# Single and paired replacements in a minibinder against an SH3 domain-containing protein

The target was an SH3 domain-containing protein from Pseudomonadaceae.

Target sequence: MSISKSLLIAVLFFSTTCKAQCNLVNDEKISNPIKISESLYVVFGKAQLPEEGPSEENYQITLSTYNCITKKLIEFDRLHYLANPGRIAGATFINNPSKNGELLFIIQATEISNTATGVNYSSDYYNVRAYRKHNLEFNLENAQTNFFGAGGDIYDEKENTTTYHFPYKDIATIKKIITTRDYFDLVSGKTIKKEILQKTHLHAEPLESKSTNKYLVEGDLIELSDQTSGWCLAGYKNPRHGLIQGWINCQDIKNLFNN

Starting binder sequence: MKKLTEKEQKEFLKKLLKLYLKRNGIDKKEFTEEELDYIIDIGLIALEEVMKYGSKGISMIEEKLFIVFDGVVEKIKKKRK

All structures and changes in binding described here came from computational prediction and were not measured.

## Round 1: I67Y

I67, in helix 3 of the binder, packed against target I112, Y121 and Y125. Following I67Y, predicted affinity decreased sharply relative to the starting design, which remained the working design. The variant could not be placed reliably on the target. This hydrophobic site probably had too little room for a tyrosine ring and its hydroxyl.

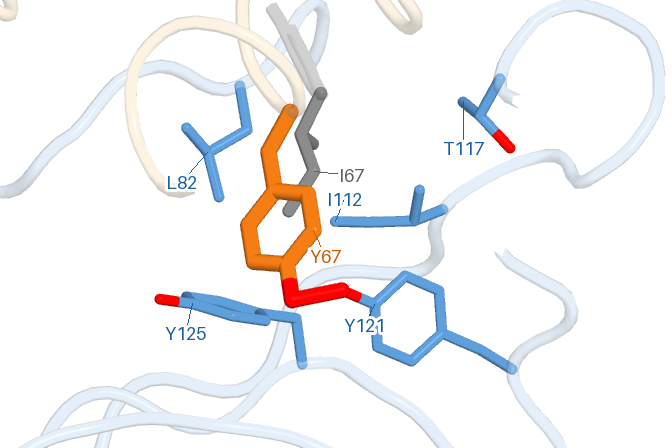
I67Y beside target L82, I112, T117, Y121 and Y125, with the old side chain gray, the new one orange and target residues blue. Dashes in these pictures mark polar contacts in a single prediction; the description keeps to bonds found in a majority of the models.

## Round 2: D70N

Binder D70, in helix 3, hydrogen-bonded to target S113 and lay against A116. Introducing D70N kept predicted affinity about level, and the replacement was not adopted. Asparagine retained the A116 contact but lost the hydrogen bond, suggesting that neither that bond nor the negative charge contributed much.

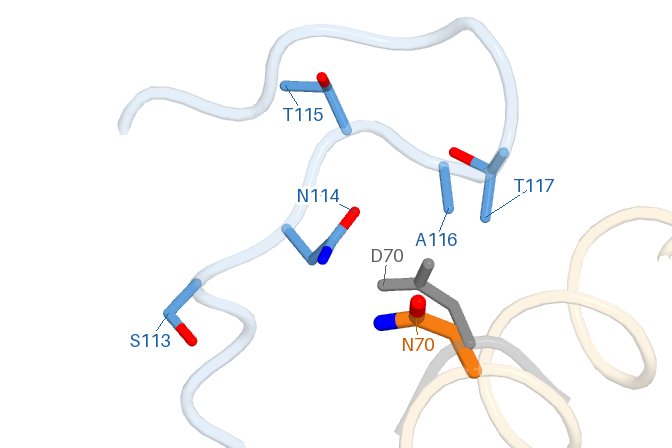
D70N with target S113, T115, A116 and T117.

## Round 3: G57R

G57, in the binder loop between helices 2 and 3, only grazed target E205. The G57R variant was predicted to engage the target about as strongly as the working design, which was retained. Arginine rested against E205 without forming a salt bridge, and binder M60 reached target P206. Binder S59 lost hydrogen bonds to target E205 and K210, and binder K56 left target T228, so gains and losses may have canceled.

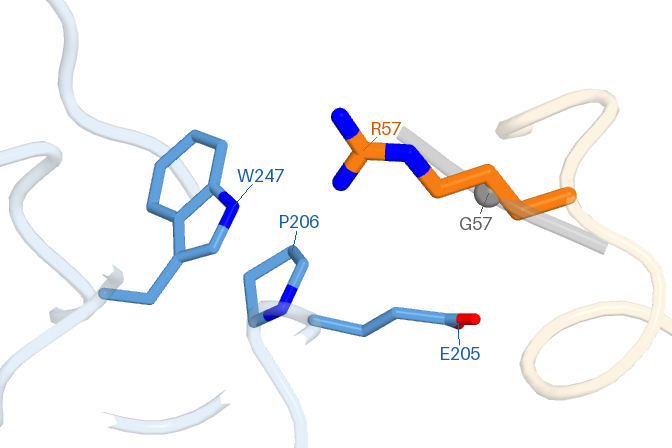
G57R with target E205, P206 and W247.

## Round 4: V50I/S59L

Binder V50, in helix 2, lightly touched target H80, while S59, in helix 3, hydrogen-bonded to target E205 and K210. After V50I/S59L, predicted affinity was about the same, and neither replacement was kept. I50 remained marginal to the interface, L59 packed against target P206, and binder M60 lost target L207. The serine hydrogen bonds appeared dispensable, at least in this combination.

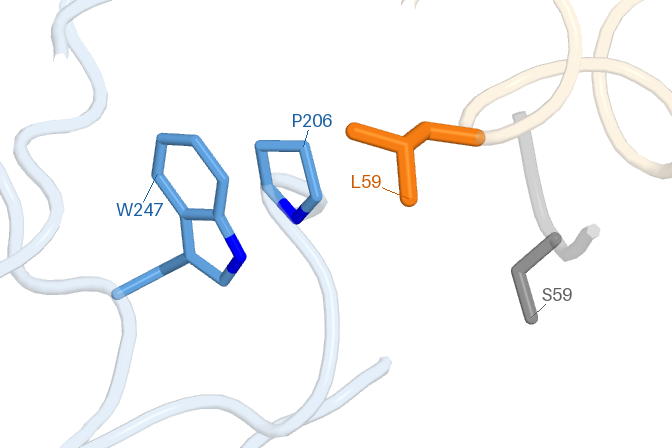
S59L with target P206 and W247, with the old binder laid onto the new pose.

## Round 5: I67V

I67V shortened the helix 3 side chain that contacted target I112, Y121 and Y125. When it was modeled, the complex was strongly destabilized, so I67 stayed. No dependable binding arrangement emerged. Valine, only one carbon smaller, may have underfilled the site; together with I67Y, this suggested a close requirement for size and shape.

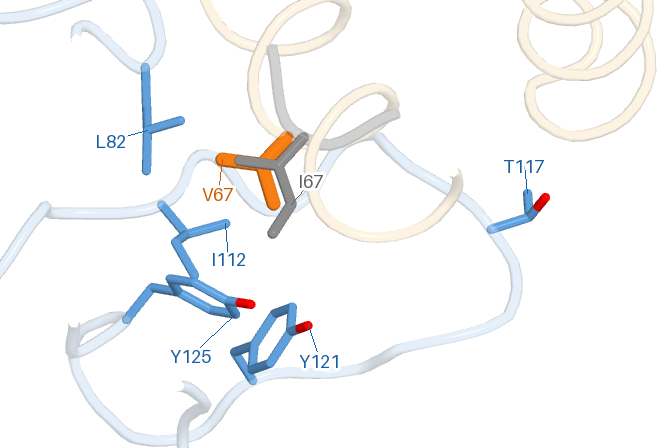
I67V with target L82, I112, T117, Y121 and Y125.

## Round 6: E49Y/S59N

Binder E49, in helix 2, packed against target H80, hydrogen-bonded to its side chain and backbone, and formed a salt bridge with R129. Binder S59 hydrogen-bonded to target E205 and K210. Introducing E49Y/S59N decreased predicted affinity, and the pair was discarded. The position of the binder became uncertain, leaving no contacts to interpret. Tyrosine may have crowded target H80, but its effect could not be separated from that of S59N.

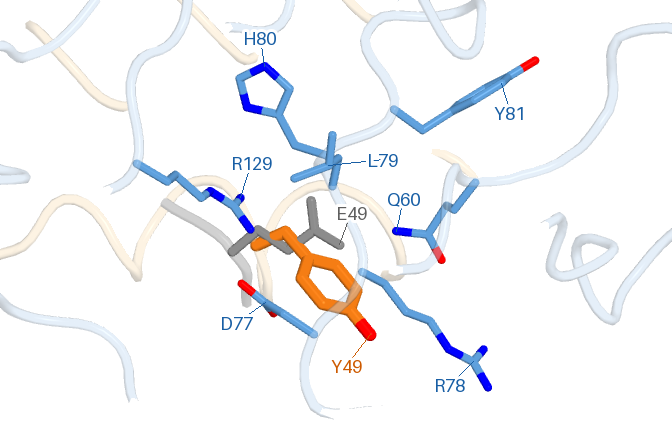
E49Y with target Q60, D77, H80 and R129.

## Round 7: E74Q

Binder E74, in helix 3, made only a glancing contact with target S113. Following E74Q, predicted affinity was essentially maintained, and the working design was unchanged. Glutamine had no persistent target contact, while binder I45 gained target P50 and binder I67 lost target Y121. The charge at this peripheral position seemed to matter little.

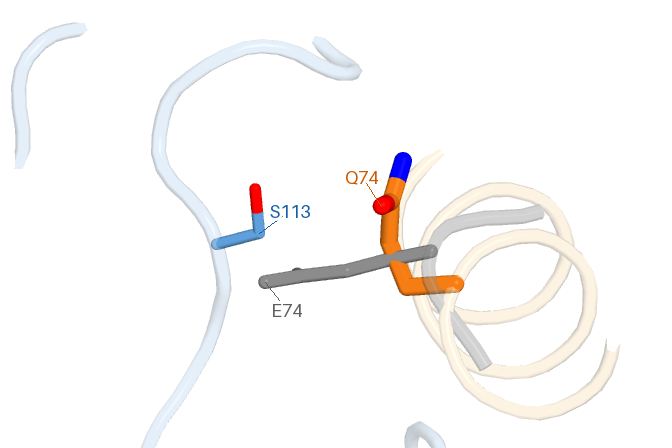
E74Q with target S113.

## Round 8: E49I

E49I removed the helix 2 carboxylate that bonded to target H80 and R129. Introducing it kept predicted affinity near that of the working design, and it was not carried forward. Isoleucine still packed against H80, and binder K56 gained target N146. Nonpolar contact may have compensated for the missing bonds, and loss of this carboxylate alone seemed unlikely to explain round 6.

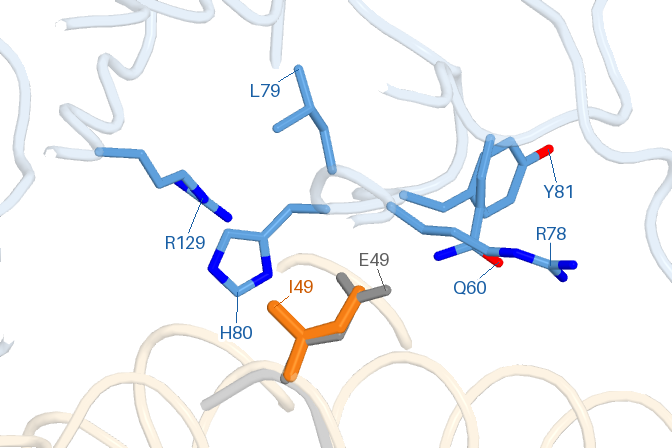
E49I with target Q60, H80, Y81 and R129.

## Round 9: I58T

Binder I58, in helix 3, just brushed target E205. The I58T variant engaged the target about as strongly as the working design in the prediction, and was set aside. The smaller, more polar threonine made no lasting target contact, consistent with a position that contributed little to the interface.

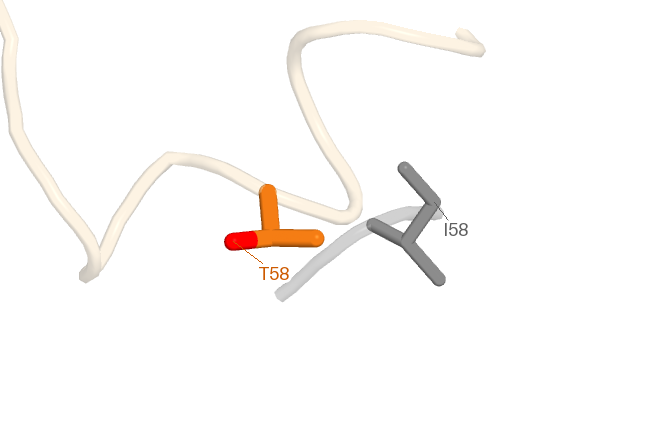
I58T, with no target residue close enough to be drawn.

## Round 10: D41N/K64M

Binder D41, in helix 2, had no consistent target contact; K64, in helix 3, lay against target Y125 and hydrogen-bonded to N127. After D41N/K64M, predicted affinity was higher, and this variant became the working design. N41 contacted target E51, and M64 packed against target H80, L82 and Y125, although binder S59 lost two hydrogen bonds and M60 lost target L207. Removing a negative charge near E51 and avoiding burial of a lysine were both plausible benefits, but neither replacement was tested alone.

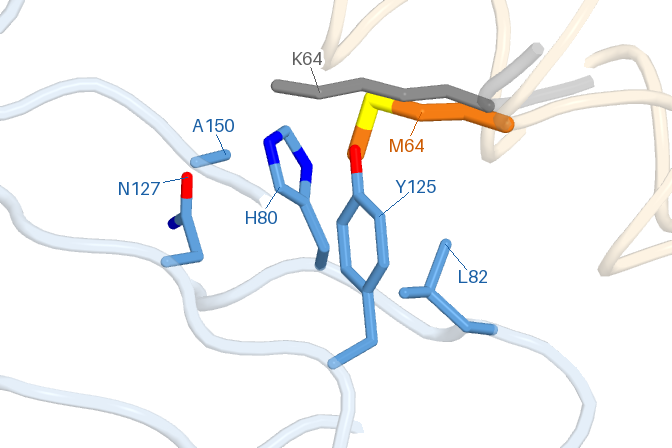
K64M with target H80, L82, Y125 and N127.

## Round 11: G57D

In the new working design, binder loop residue G57 had no stable target contact. When G57D was modeled, the stability of the complex was largely unaffected, and glycine was retained. Aspartate packed against target E205 and P206, and binder M60 regained target L207. Repulsion between D57 and E205 may have offset the added contact.

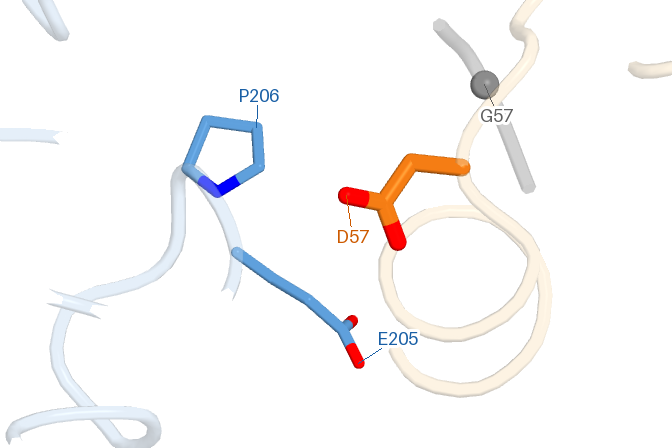
G57D with target E205 and P206, with the old binder laid onto the new pose.

## Round 12: Y38W

Binder Y38, in helix 2, lay against target E52 and hydrogen-bonded to it. Introducing Y38W left predicted affinity about unchanged, and it was not adopted. Tryptophan lost both interactions and only skimmed target E51, suggesting that the tyrosine's hold on this acidic loop added little.

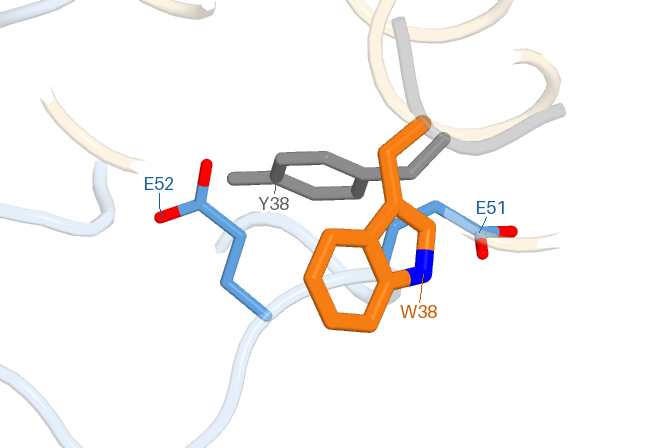
Y38W with target E51 and E52.

## Round 13: M64V

Binder M64, in helix 3, packed against target H80, L82 and Y125. Following M64V, predicted affinity increased, and the replacement entered the working design. Valine touched L82 and Y125 only lightly; binder S59 regained its hydrogen bond to target K210, and Y38 stopped packing against target E52. These contacts did not readily explain the gain. A compact nonpolar side chain may have let the helix seat more easily than lysine or methionine did.

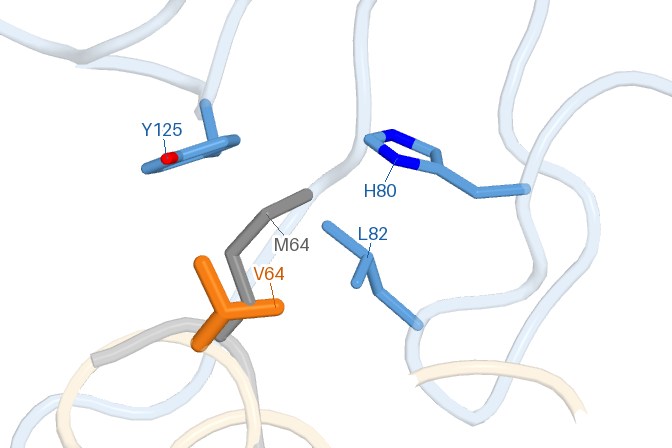
M64V with target H80, L82 and Y125.

## Round 14: K75H

Binder K75, in helix 3, hydrogen-bonded to target Y81 and the backbone of A83. Introducing K75H lowered predicted affinity, so lysine stayed. Histidine instead bonded to the backbone of target G53 and packed against P54. Binder Y38 and M60 gained contacts, while S59 and K79 lost them. The shorter, mostly uncharged histidine probably could not substitute for the lysine amine at target Y81 and A83.

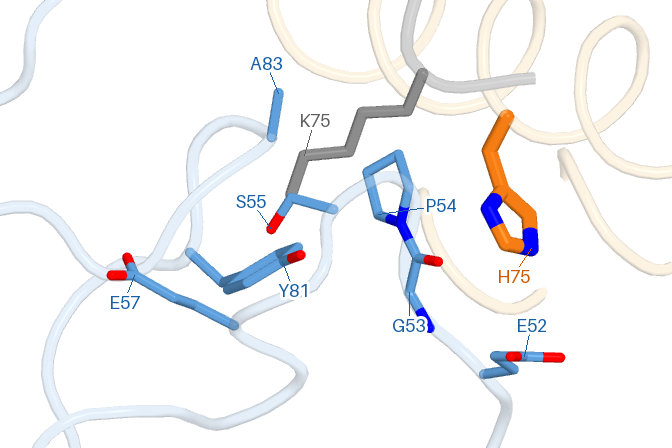
K75H with target G53, P54, Y81 and A83.

## Round 15: Y53D

At this stage binder Y53, in helix 2, packed only against target T145. The Y53D variant was predicted to engage the target more strongly than the working design and succeeded it. Aspartate kept the T145 contact and added a hydrogen bond to target H80 and a salt bridge with R129. The backbone of binder E49 also bonded to R129. A short acidic side chain likely complemented this arginine better than the aromatic ring had.

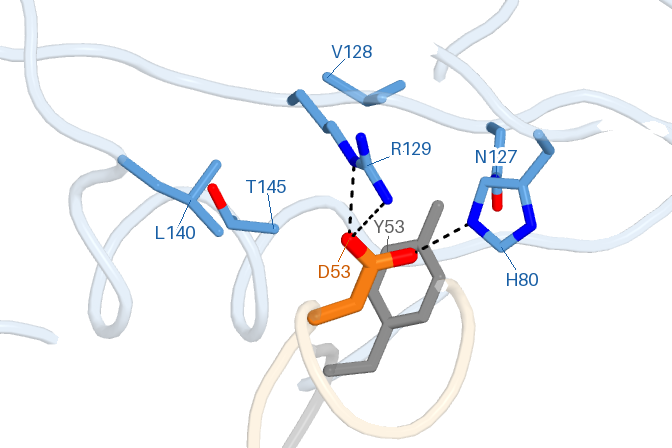
Y53D with target H80, R129, L140 and T145.

## Round 16: I76L

Binder I76, in helix 3, was in slight contact with target P54. After I76L, predicted affinity was about the same, and isoleucine was retained. Leucine packed more fully against P54, but this contact at the edge of the interface apparently offered little.

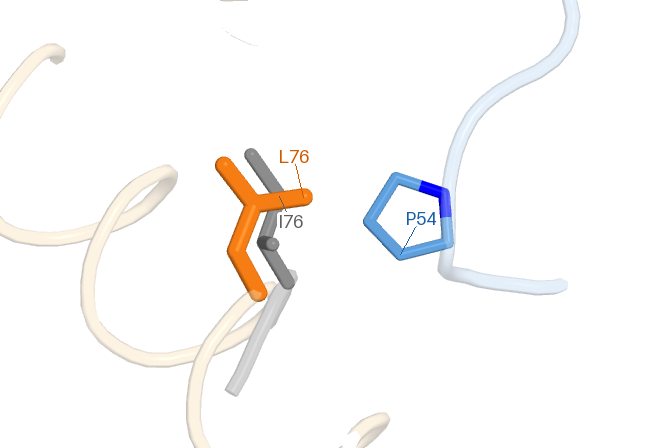
I76L with target P54.

## Round 17: K56E

Binder loop residue K56 now only grazed target N146, although it had formed a salt bridge with target D226 in the starting design. When K56E was modeled, the complex was destabilized, and the replacement was rejected. Glutamate made no sustained target contact. So small a contact loss hardly explained the result; longer-range repulsion from target D226 was a possible cause.

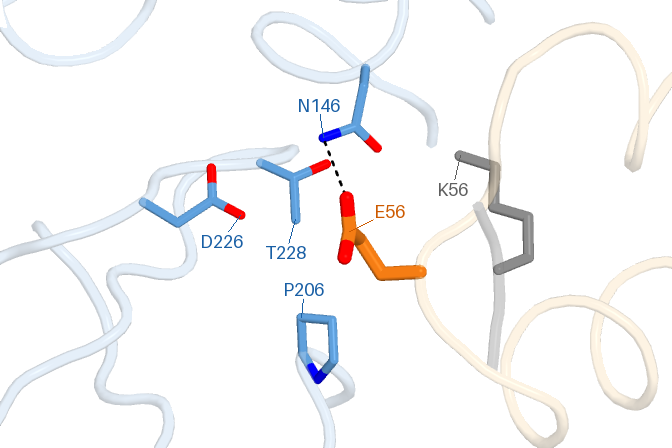
K56E with target N146, P206, D226 and T228.

## Round 18: G57S/S59G

Binder G57, in the loop, lightly touched target E205, and S59, in helix 3, hydrogen-bonded to the same residue. Introducing G57S/S59G increased predicted affinity, and both replacements were carried forward. S57 packed against E205 and hydrogen-bonded to it, while G59 bonded to it through the backbone. Binder M60 traded target A150 for P206. Small neutral residues may have allowed a closer fit around E205, though the two contributions were not separated.

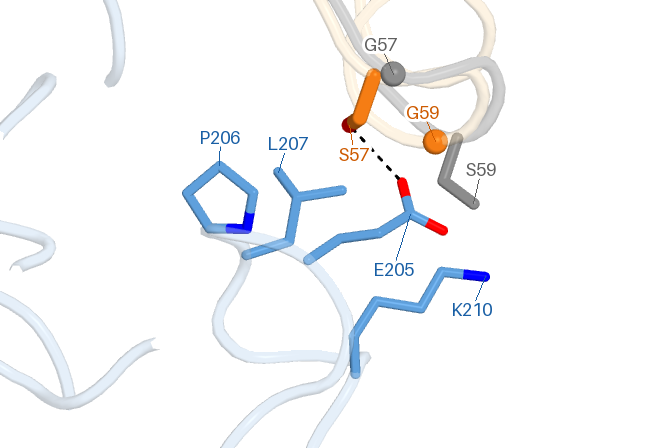
G57S/S59G with target E205, P206, L207 and K210.

## Final design and target preferences

The best design overall came from round 18 and carried D41N/Y53D/G57S/S59G/K64V relative to the start. Its predicted binding was far stronger than that of the starting design, and its interface was modeled with confidence.

Final binder sequence: MKKLTEKEQKEFLKKLLKLYLKRNGIDKKEFTEEELDYIINIGLIALEEVMKDGSKSIGMIEEVLFIVFDGVVEKIKKKRK

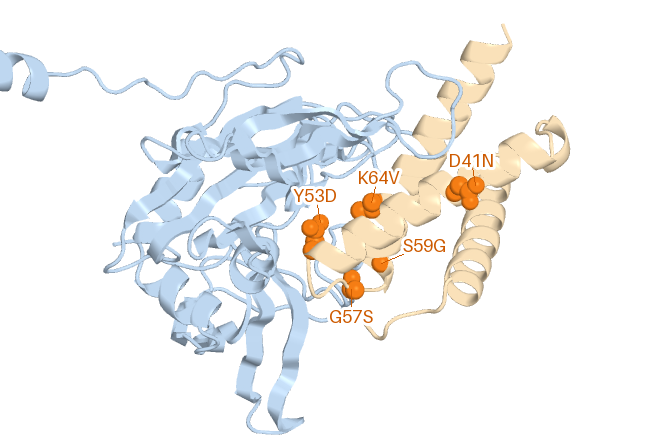
The whole final complex, with the target pale blue, the binder pale orange and side chains that differ from the start shown as orange spheres.

The predictions favored a closely fitted nonpolar face on binder helix 3. Its most sensitive tested position was I67, which contacted target L82, I112, Y121 and Y125 in the final model and tolerated neither tyrosine nor valine. Nearby, position 64 did best with a small hydrophobic side chain.

Around this core, the predictions favored aspartate at binder position 53, facing target H80 and R129, and lysine at 75, reaching the backbone of target A83. Serine at 57 with glycine at 59 suited target E205, and neutral asparagine at 41 fitted beside target E51, although these were tested only within pairs. Binder positions 38, 58, 70, 74 and 76 accepted the replacements tried without predicted benefit, as did 49 with isoleucine.

The changes to avoid, according to the predictions, were resizing binder I67, placing histidine at 75, reversing the charge at 56 and combining E49Y with S59N.